# Mutating a nanobody against chemosensory protein 2

The chemical problem on chemosensory protein 2 from Tetrastichinae is a mixed surface. The site is mostly helical, with greasy and aromatic side chains lying among lysines and acidic residues, so a binder has to cover the former without leaving the latter buried and unpaired. Every structure and binding effect described here was computed, and none was measured.

Target sequence: MKVILFVFLAFYAVAAEQLYSDQYDYVDVSKILSDDALREEYYNCYMGTSPCLTADAQYFKEILPEAALTKCVKCTDKQKDNFQKIATWFTKNQPEKWDAYTKKAVEIYNQSQKAPE

Starting nanobody (VHH): QVQLVESGGGLVQPGGSLRLSCAASGFTFDEPVSGWFRQDPGKEREFVAALFEFGDHTAYADSVKGRFTISRDNAKNTLYLQMNNPKPEDTAVYYCARLVVRKTPSSITIKMYWGQGTQVTVSS

Predicted structure:
């Protein structure tokens, strides 16, 4: 009984370690998108045109290029939902900014691939 | 094993056109993005164009927007770059790049594959 439970927990832990951290999954993306000033602050942080001033923004700046390019393959369920909300909002309301970010994400991700592996 | 084969490079006159091709073999995996980069000697590799699987979204470097078009033929598993109205500053080695995601129950791998490059020279 305990051996089967331990094997199941070890397998679950390995799968969870492949995903991005859920520590900022509490962030309300809908509120950010609806606030013009806050949305622009986050956008400029992710574009690298201004500093990321909050811990969640600093964390997501690091993972968003990979998440955007991989269709969020390493995302938690909450992060996948949030990414879809962001992508839908920008493609509908500010498609030129969406184009600029996806180009930036490719450039950032390509730069990171000079590391081993 | 993914292999990318680029073709279609060469000498082109300003105002002409050229089409680059990137045929892929060995794909059975998710490929969320593919694109083209270029490199002059002594410079960093520069983004040219990308095609994203979802939404048929494309992105272009400002220097090529309106002149170059990225497209894909899924039946031939081939990525294209149509280069219209090339300029001398478009002279570079052009590289095909394809991002491949492989997901199993126990692992996720993400790998960028590169072609060997094809020279494009735009005469003055």
């Amino acid at each position: 009984m305990k051996v089967i439970l331990f094997v199941f927990l070890a397998f679950y832990a390995v799968a969870a370690e492949q995903l991005y951290s859920d520590q900022y999954d509490y962030v309300d993306v809908s509120k950010i998108l609806s606030d013009d000033a806050l949305r622009e602050e986050y956008y400029n942080c992710y574009m690298g045109t201004s500093p990321c001033l909050t811990a969640d923004a600093q964390y997501f700046k690091e993972i968003l290029p990979e998440a955007a390019l991989t269709k969020c393959v390493k995302c938690t369920d909450k992060q996948k939902d949030n990414f879809q909300k962001i992508a839908t909002w920008f493609t509908k309301n500010q498609p030129e900014k969406w184009d600029a970010y996806t180009k930036k994400a490719v450039e950032i991700y390509n730069q990171s691939q000079k590391a081993p592996e | 094993q993914v292999q990318l084969v680029e073709s279609g490079g060469g000498l082109v006159q300003p105002g002409g056109s050229l089409r680059l091709s990137c045929a892929a073999s060995g794909f059975t995996f998710d490929e969320p993005v593919s694109g083209w980069f270029r490199q002059d000697p002594g410079k960093e590799r520069e983004f040219v164009a990308a095609l994203f699987e979802f939404g048929d979204h494309t992105a272009y470097a400002d220097s090529v927007k309106g002149r170059f078009t990225i497209s894909r033929d899924n039946a031939k598993n081939t990525l294209y770059l149509q280069m219209n109205n090339p300029k001398p500053e478009d002279t570079a080695v052009y590289y095909c790049a394809r991002l491949v995601v492989r997901k199993t129950p126990s692992s996720i791998t993400i790998k960028m594959y590169w072609g060997q490059g094809t020279q494009v020279t735009v005469s003055s």

Numbering runs sequentially along each chain and follows no antibody scheme. In the starting model, the binder's CDR1 lay against target L69, T70 and K71, CDR2 reached across to D99, T102 and V106, and CDR3 covered V73, K74 and Y109. Each design was built from, and compared with, the best one so far, called the incumbent.

## 1. G55->A

Basically, G55->A pushed predicted binding nowhere. This CDR2 position made no lasting contact with the target as glycine or as alanine, so the added methyl apparently had nothing to rest against. The starting design remained the incumbent.

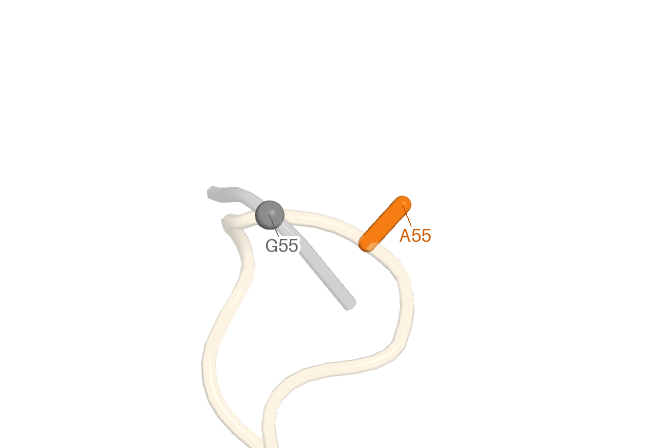
Binder G55->A, with no target residue close enough to draw; close-ups show the old side chain in gray, the new one in orange and target residues in blue. The close-ups each come from a single predicted structure, whose polar contacts are dashed; only those that persist from model to model count as bonds in the text.

## 2. I110->V

Under the I110->V variant, interaction with the target was predicted to be disfavoured. The CDR3 isoleucine had nestled among target E66, T70, V73 and K74, whereas valine reached only T70. Binder E53 gained some packing with target K71, but losing a single carbon probably left the CDR3 spot underfilled. Isoleucine stayed.

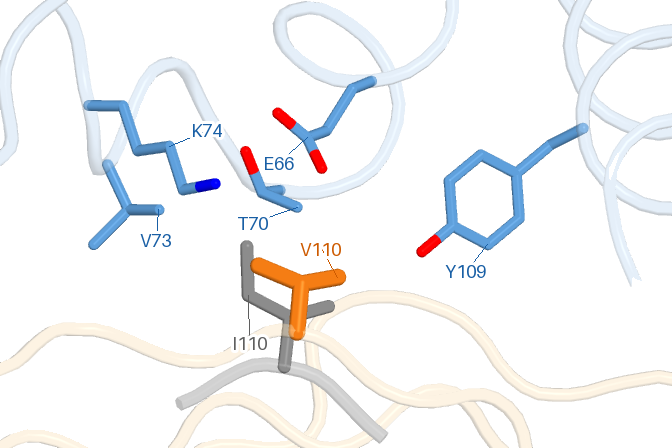
Binder I110->V beside target E66, T70, V73, K74 and Y109.

## 3. I108->L

Binding-wise, the I108->L variant was impaired in the model. Also in CDR3, isoleucine had lain against target V73 and K74. Leucine kept V73 but traded K74 for E17. The two side chains are isomers, so branching was the likely issue: isoleucine seems better shaped to follow the nonpolar stem of that lysine. The mutation was dropped.

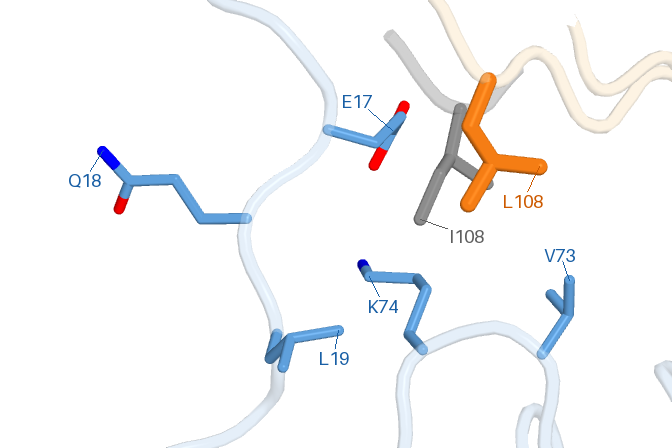
Binder I108->L with target E17, Q18, L19, V73 and K74.

## 4. L99->T + I110->S

L99->T + I110->S pushed computed binding downward. In CDR3, threonine kept leucine's contact with target Y109 but lost L69, while serine exchanged all of isoleucine's packing for a hydrogen bond to Y109. Contacts shifted elsewhere too, with binder F52 also leaving L69. The hydrogen bond probably could not repay the lost hydrophobic burial, though the blame cannot be divided between the mutations. Neither was kept.

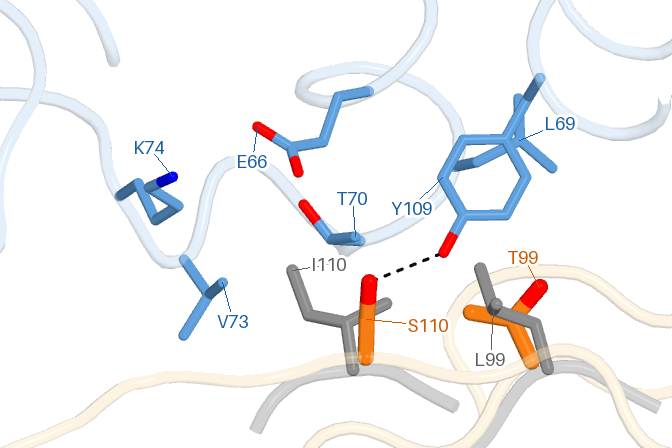
Binder L99->T + I110->S with target E66, L69, T70, V73, K74 and Y109.

## 5. F29->S

With F29->S, the modelled interaction was essentially unaffected. Removing an aromatic ring is a big chemical change, but neither side chain at this CDR1 position engaged the target consistently. The incumbent stood.

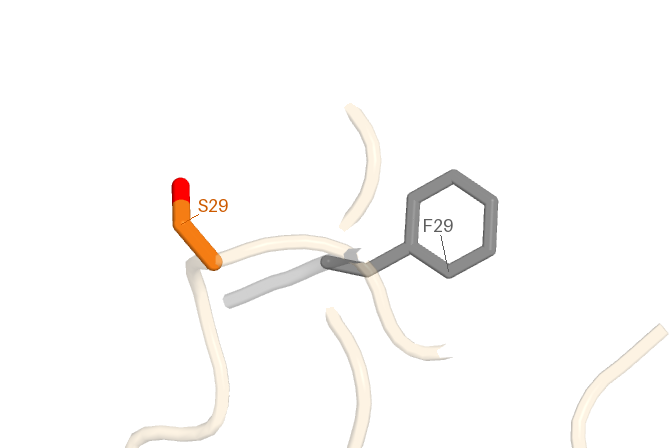
Binder F29->S, with no target residue near enough to show.

## 6. P105->L

Binding-wise, P105->L was predicted to change little. The CDR3 proline had no persistent partner, and leucine only grazed target A15, presumably burying too little surface to matter. Proline was retained.

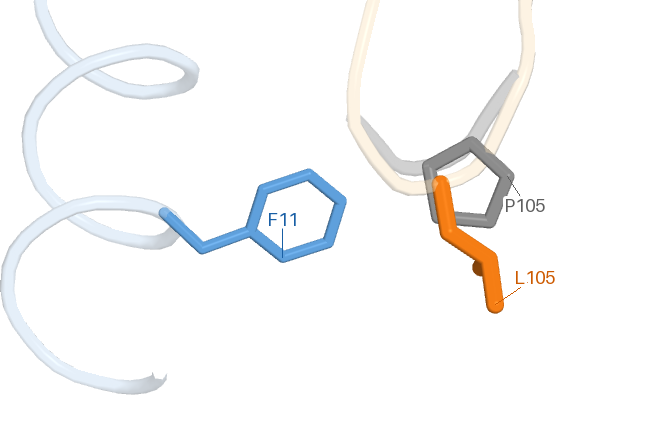
Binder P105->L near target F11.

## 7. S106->I

Basically, S106->I left expected binding where it was. This CDR3 serine had brushed target Q18, and isoleucine instead brushed F11, Y12 and A15, near the N terminus. Framework W114 of the binder also lost contact with target N110. Glancing contacts, even between hydrophobic groups, appeared to be worth little, and serine stayed.

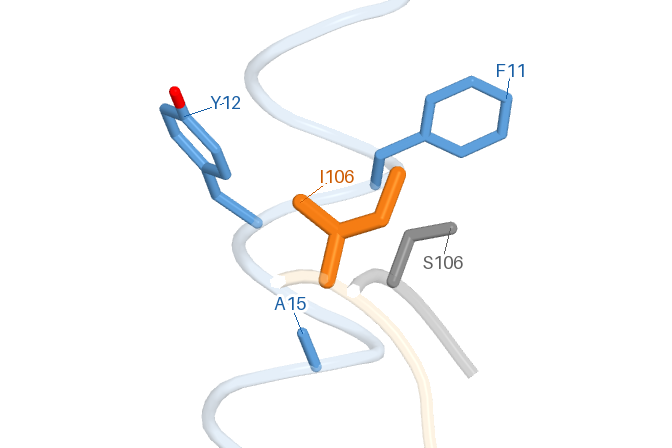
Binder S106->I with target F11, Y12 and A15.

## 8. T58->I

Under the T58->I variant, the computed interaction was favoured. Both side chains at this CDR2 position only skimmed target D99, so direct contact does not explain the gain.

The differences appeared nearby. Binder F54 picked up target Q84, binder H57 settled against target W98, and the backbone of binder Y60 formed a hydrogen bond with target K103. Isoleucine may have helped indirectly by changing how CDR2 was seated. This design became the incumbent.

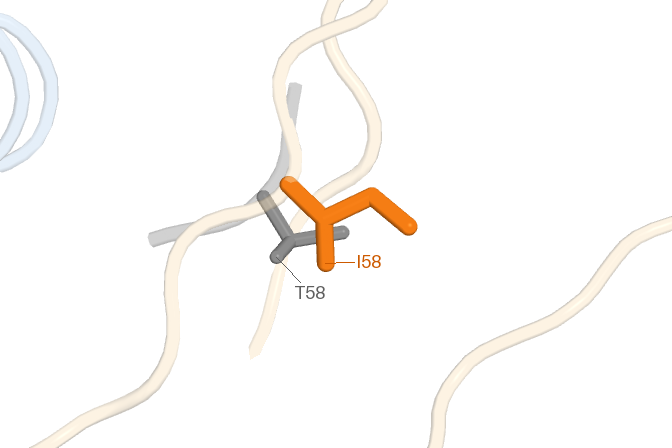
Binder T58->I, with no target residue within drawing range.

## 9. F54->Q

Binding-wise, the F54->Q variant came out weaker in the prediction. In the incumbent, this CDR2 ring sat among target K71, F83, Q84, A87 and W98. Glutamine held on to none of them, and binder H57 lost W98 as well, although binder P32 gained target K71. A flexible polar amide was probably a poor match for this largely hydrophobic patch. The mutation was discarded.

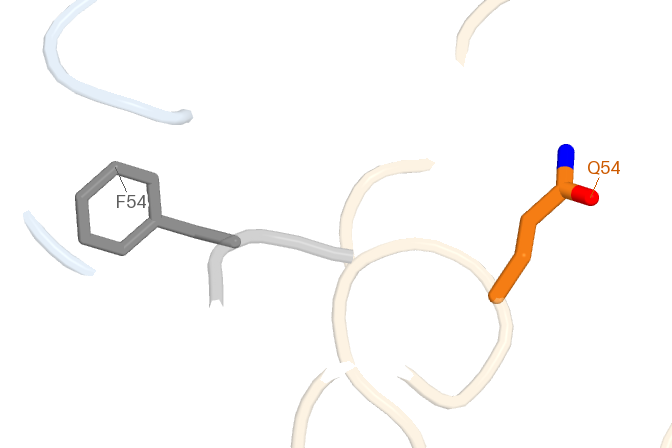
Binder F54->Q, with the old binder laid onto the new pose and no target residue close enough to draw.

## 10. F54->Y

Basically, F54->Y pushed modelled binding downward. Tyrosine kept target K71 and F83 and made a hydrogen bond to the backbone of A68, but gave up Q84, A87 and W98. Binder P32 again gained K71, while binder H57 lost its hydrogen bond to target D99. Accommodating the hydroxyl may have cost more packing than the new bond was worth. Like glutamine, tyrosine suggested that this patch dislikes polar groups, and it was not adopted.

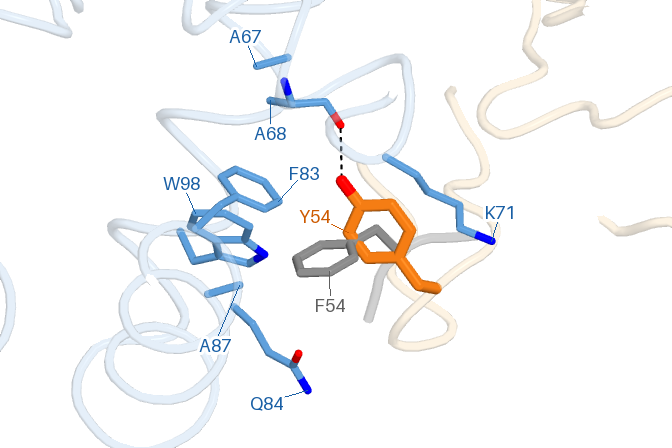
Binder F54->Y among target A67, A68, K71, F83, Q84, A87 and W98.

## 11. L99->W

Under the L99->W variant, interaction was predicted to be strongly disfavoured. The CDR3 leucine had bridged target L69 and Y109. With tryptophan, the complex could not be modelled reliably, so there were no new contacts to interpret. The indole may simply have been too large for that space. Leucine stayed.

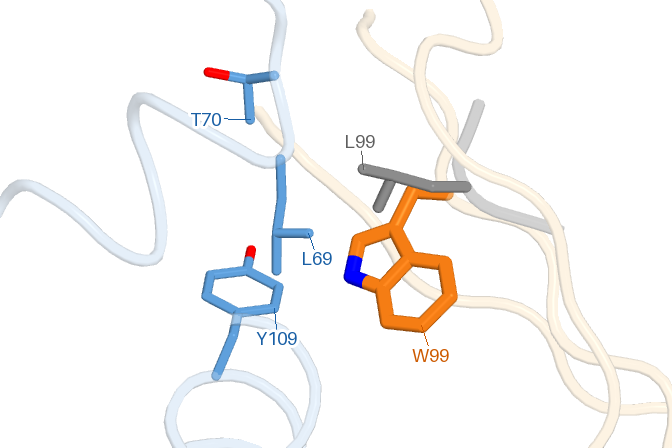
Binder L99->W with target L69, T70 and Y109.

## 12. S106->L

Binding-wise, the S106->L variant was about unchanged by calculation. Leucine made real contact with target Y12, where serine had only brushed Q18, yet brought no clear benefit. Together with the isoleucine result, this suggested that reaching from CDR3 toward the target's N terminus added little. The incumbent held.

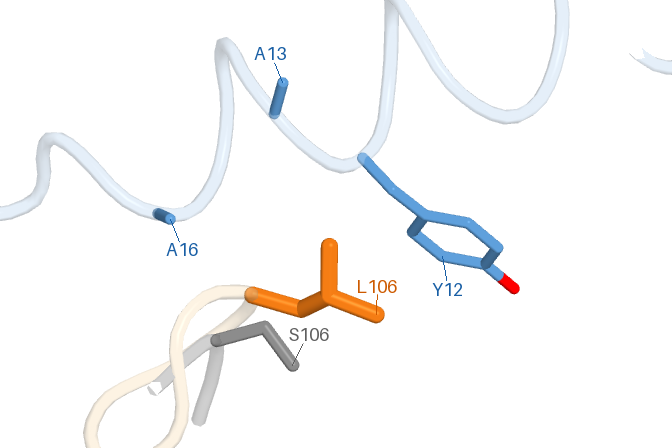
Binder S106->L near target Y12, A13 and A16.

## 13. A59->Q

A59->Q pushed predicted binding sharply downward. The small CDR2 alanine had rested against target K103. Glutamine instead lay against target D99 and hydrogen-bonded to it, which looks attractive in isolation. However, binder H57 lost its packing with D99 and W98, and binder F54 also lost W98. The longer side chain probably displaced neighbours that mattered more, so alanine was kept.

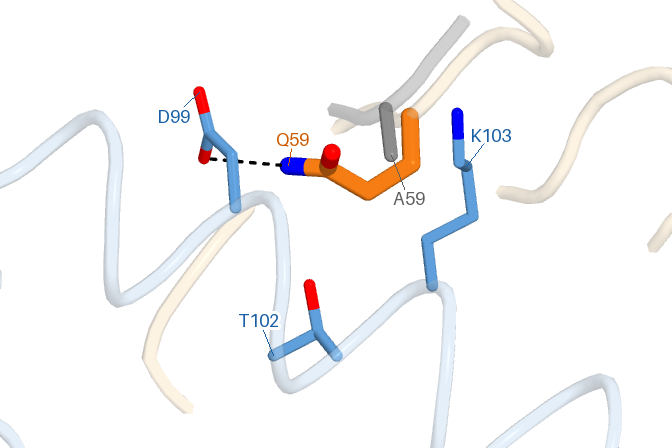
Binder A59->Q with target D99, T102 and K103.

## 14. F52->G + I110->L

With F52->G + I110->L, the expected interaction was heavily disfavoured, and no trustworthy bound arrangement emerged. In CDR2, F52 had spanned target L69, T102 and V106, while I110 in CDR3 had filled the space by E66, T70, V73 and K74. Deleting the ring could leave a cavity, and leucine could fit differently from isoleucine, but neither was tested alone. Both were dropped.

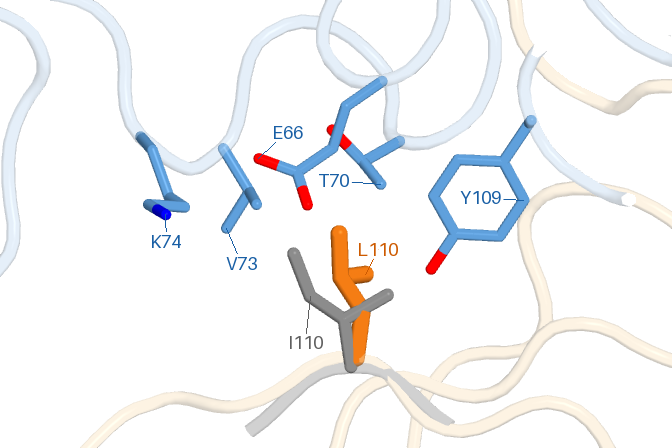
Binder I110->L with target E66, T70, V73, K74 and Y109, the variant laid onto the earlier design's pose.

## 15. F54->I + G55->A

Binding-wise, the F54->I + G55->A variant was improved in the prediction. Isoleucine touched target F83 and W98, giving up the ring's contacts with K71, Q84 and A87. Alanine now met W98, where glycine had had no partner. Binder H57 lost its hydrogen bond to target T102.

Unlike glutamine and tyrosine, isoleucine kept position 54 wholly nonpolar, and its smaller size may have let the neighbouring methyl reach W98. G55->A had been neutral in the starting design and F54->I was never tried alone, so the credit belongs to the pair. Both joined T58->I in the new incumbent.

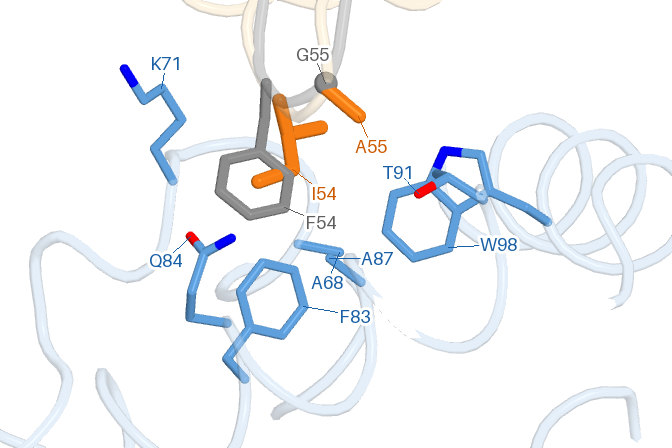
Binder F54->I + G55->A with target A68, K71, F83, Q84, A87, T91 and W98.

## 16. H57->Y

Basically, H57->Y sent computed binding far downward. This CDR2 histidine had fitted against target W98, D99 and T102 while hydrogen-bonding to D99. The tyrosine variant gave no dependable model of the complex. A plausible reading is that the longer phenol could not combine packing and hydrogen bonding in the space the imidazole had used. Histidine stayed.

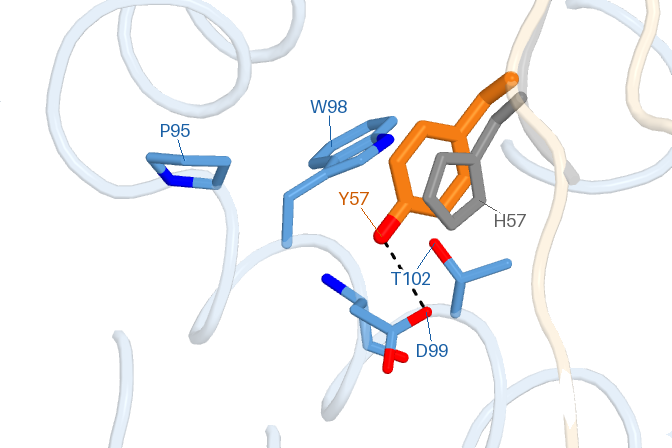
Binder H57->Y beside target P95, W98, D99 and T102.

## 17. P105->S

Under the P105->S variant, the predicted interaction was largely unaffected. Neither residue stayed in touch with the target. As leucine had also been neutral here, this CDR3 position did not seem to need proline's rigidity. The incumbent carried on unchanged.

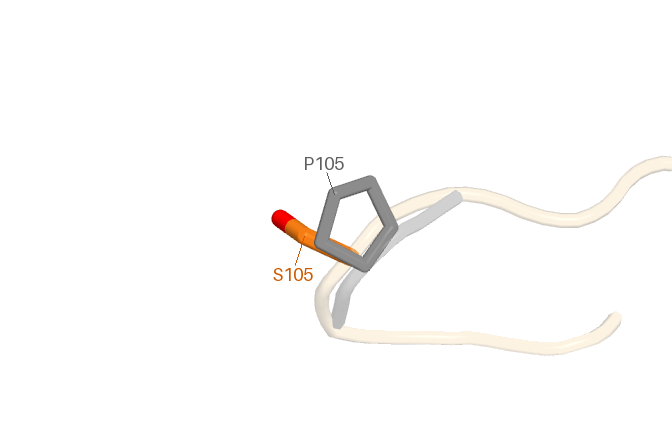
Binder P105->S, with no target residue close enough to appear.

## 18. V33->F

Binding-wise, V33->F was modelled as an improvement. The CDR1 valine had touched only target L69, whereas phenylalanine reached both L69 and V106. Binder H57 regained its hydrogen bond to target T102, and binder I54 exchanged target W98 for K71. The ring probably filled spare room between hydrophobic side chains that binder F52 also contacted. The mutation was kept.

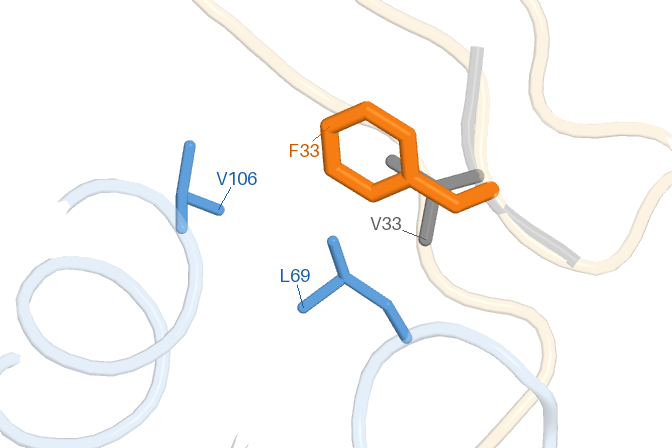
Binder V33->F with target L69 and V106.

## What this target wants from a binder

The best design carried V33->F + F54->I + G55->A + T58->I. Its interface was modelled confidently, and its predicted binding was far better than that of the starting nanobody.

Final sequence: QVQLVESGGGLVQPGGSLRLSCAASGFTFDEPFSGWFRQDPGKEREFVAALFEIADHIAYADSVKGRFTISRDNAKNTLYLQMNNPKPEDTAVYYCARLVVRKTPSSITIKMYWGQGTQVTVSS

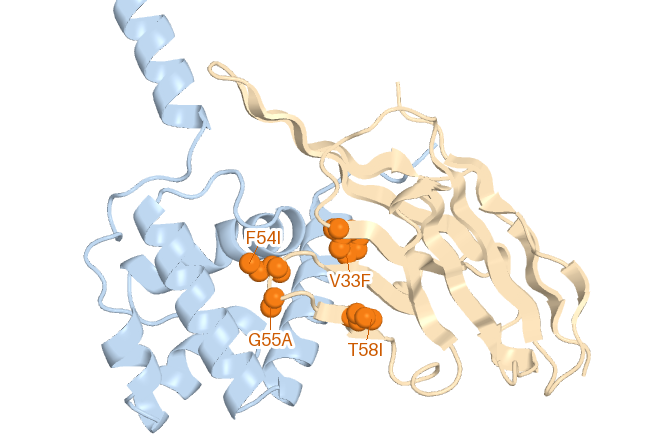
The whole final complex, with the target in pale blue, the binder in pale orange and side chains that differ from the start as orange spheres.

The predictions favoured hydrophobic cover over target L69 and V106, supplied by binder F33 and F52, with binder L99 linking L69 to Y109. Around target V73 and K74, they favoured isoleucine at binder positions 108 and 110, where even leucine and valine, respectively, fell short.

In CDR2, they favoured the compact nonpolar pair I54 and A55 against target F83 and W98, histidine at 57 for hydrogen bonds to target D99 and T102, isoleucine at 58 and a small residue at 59. Binder D62 and K65 made modelled salt bridges with target K103 and D99 respectively, though neither was tested by mutation.

The things to avoid, by these predictions, were polar groups at binder position 54, extra bulk at 57, 59 or 99, and new hydrogen bonds bought at the expense of packing. The changes tried at binder positions 29, 105 and 106 offered little either way.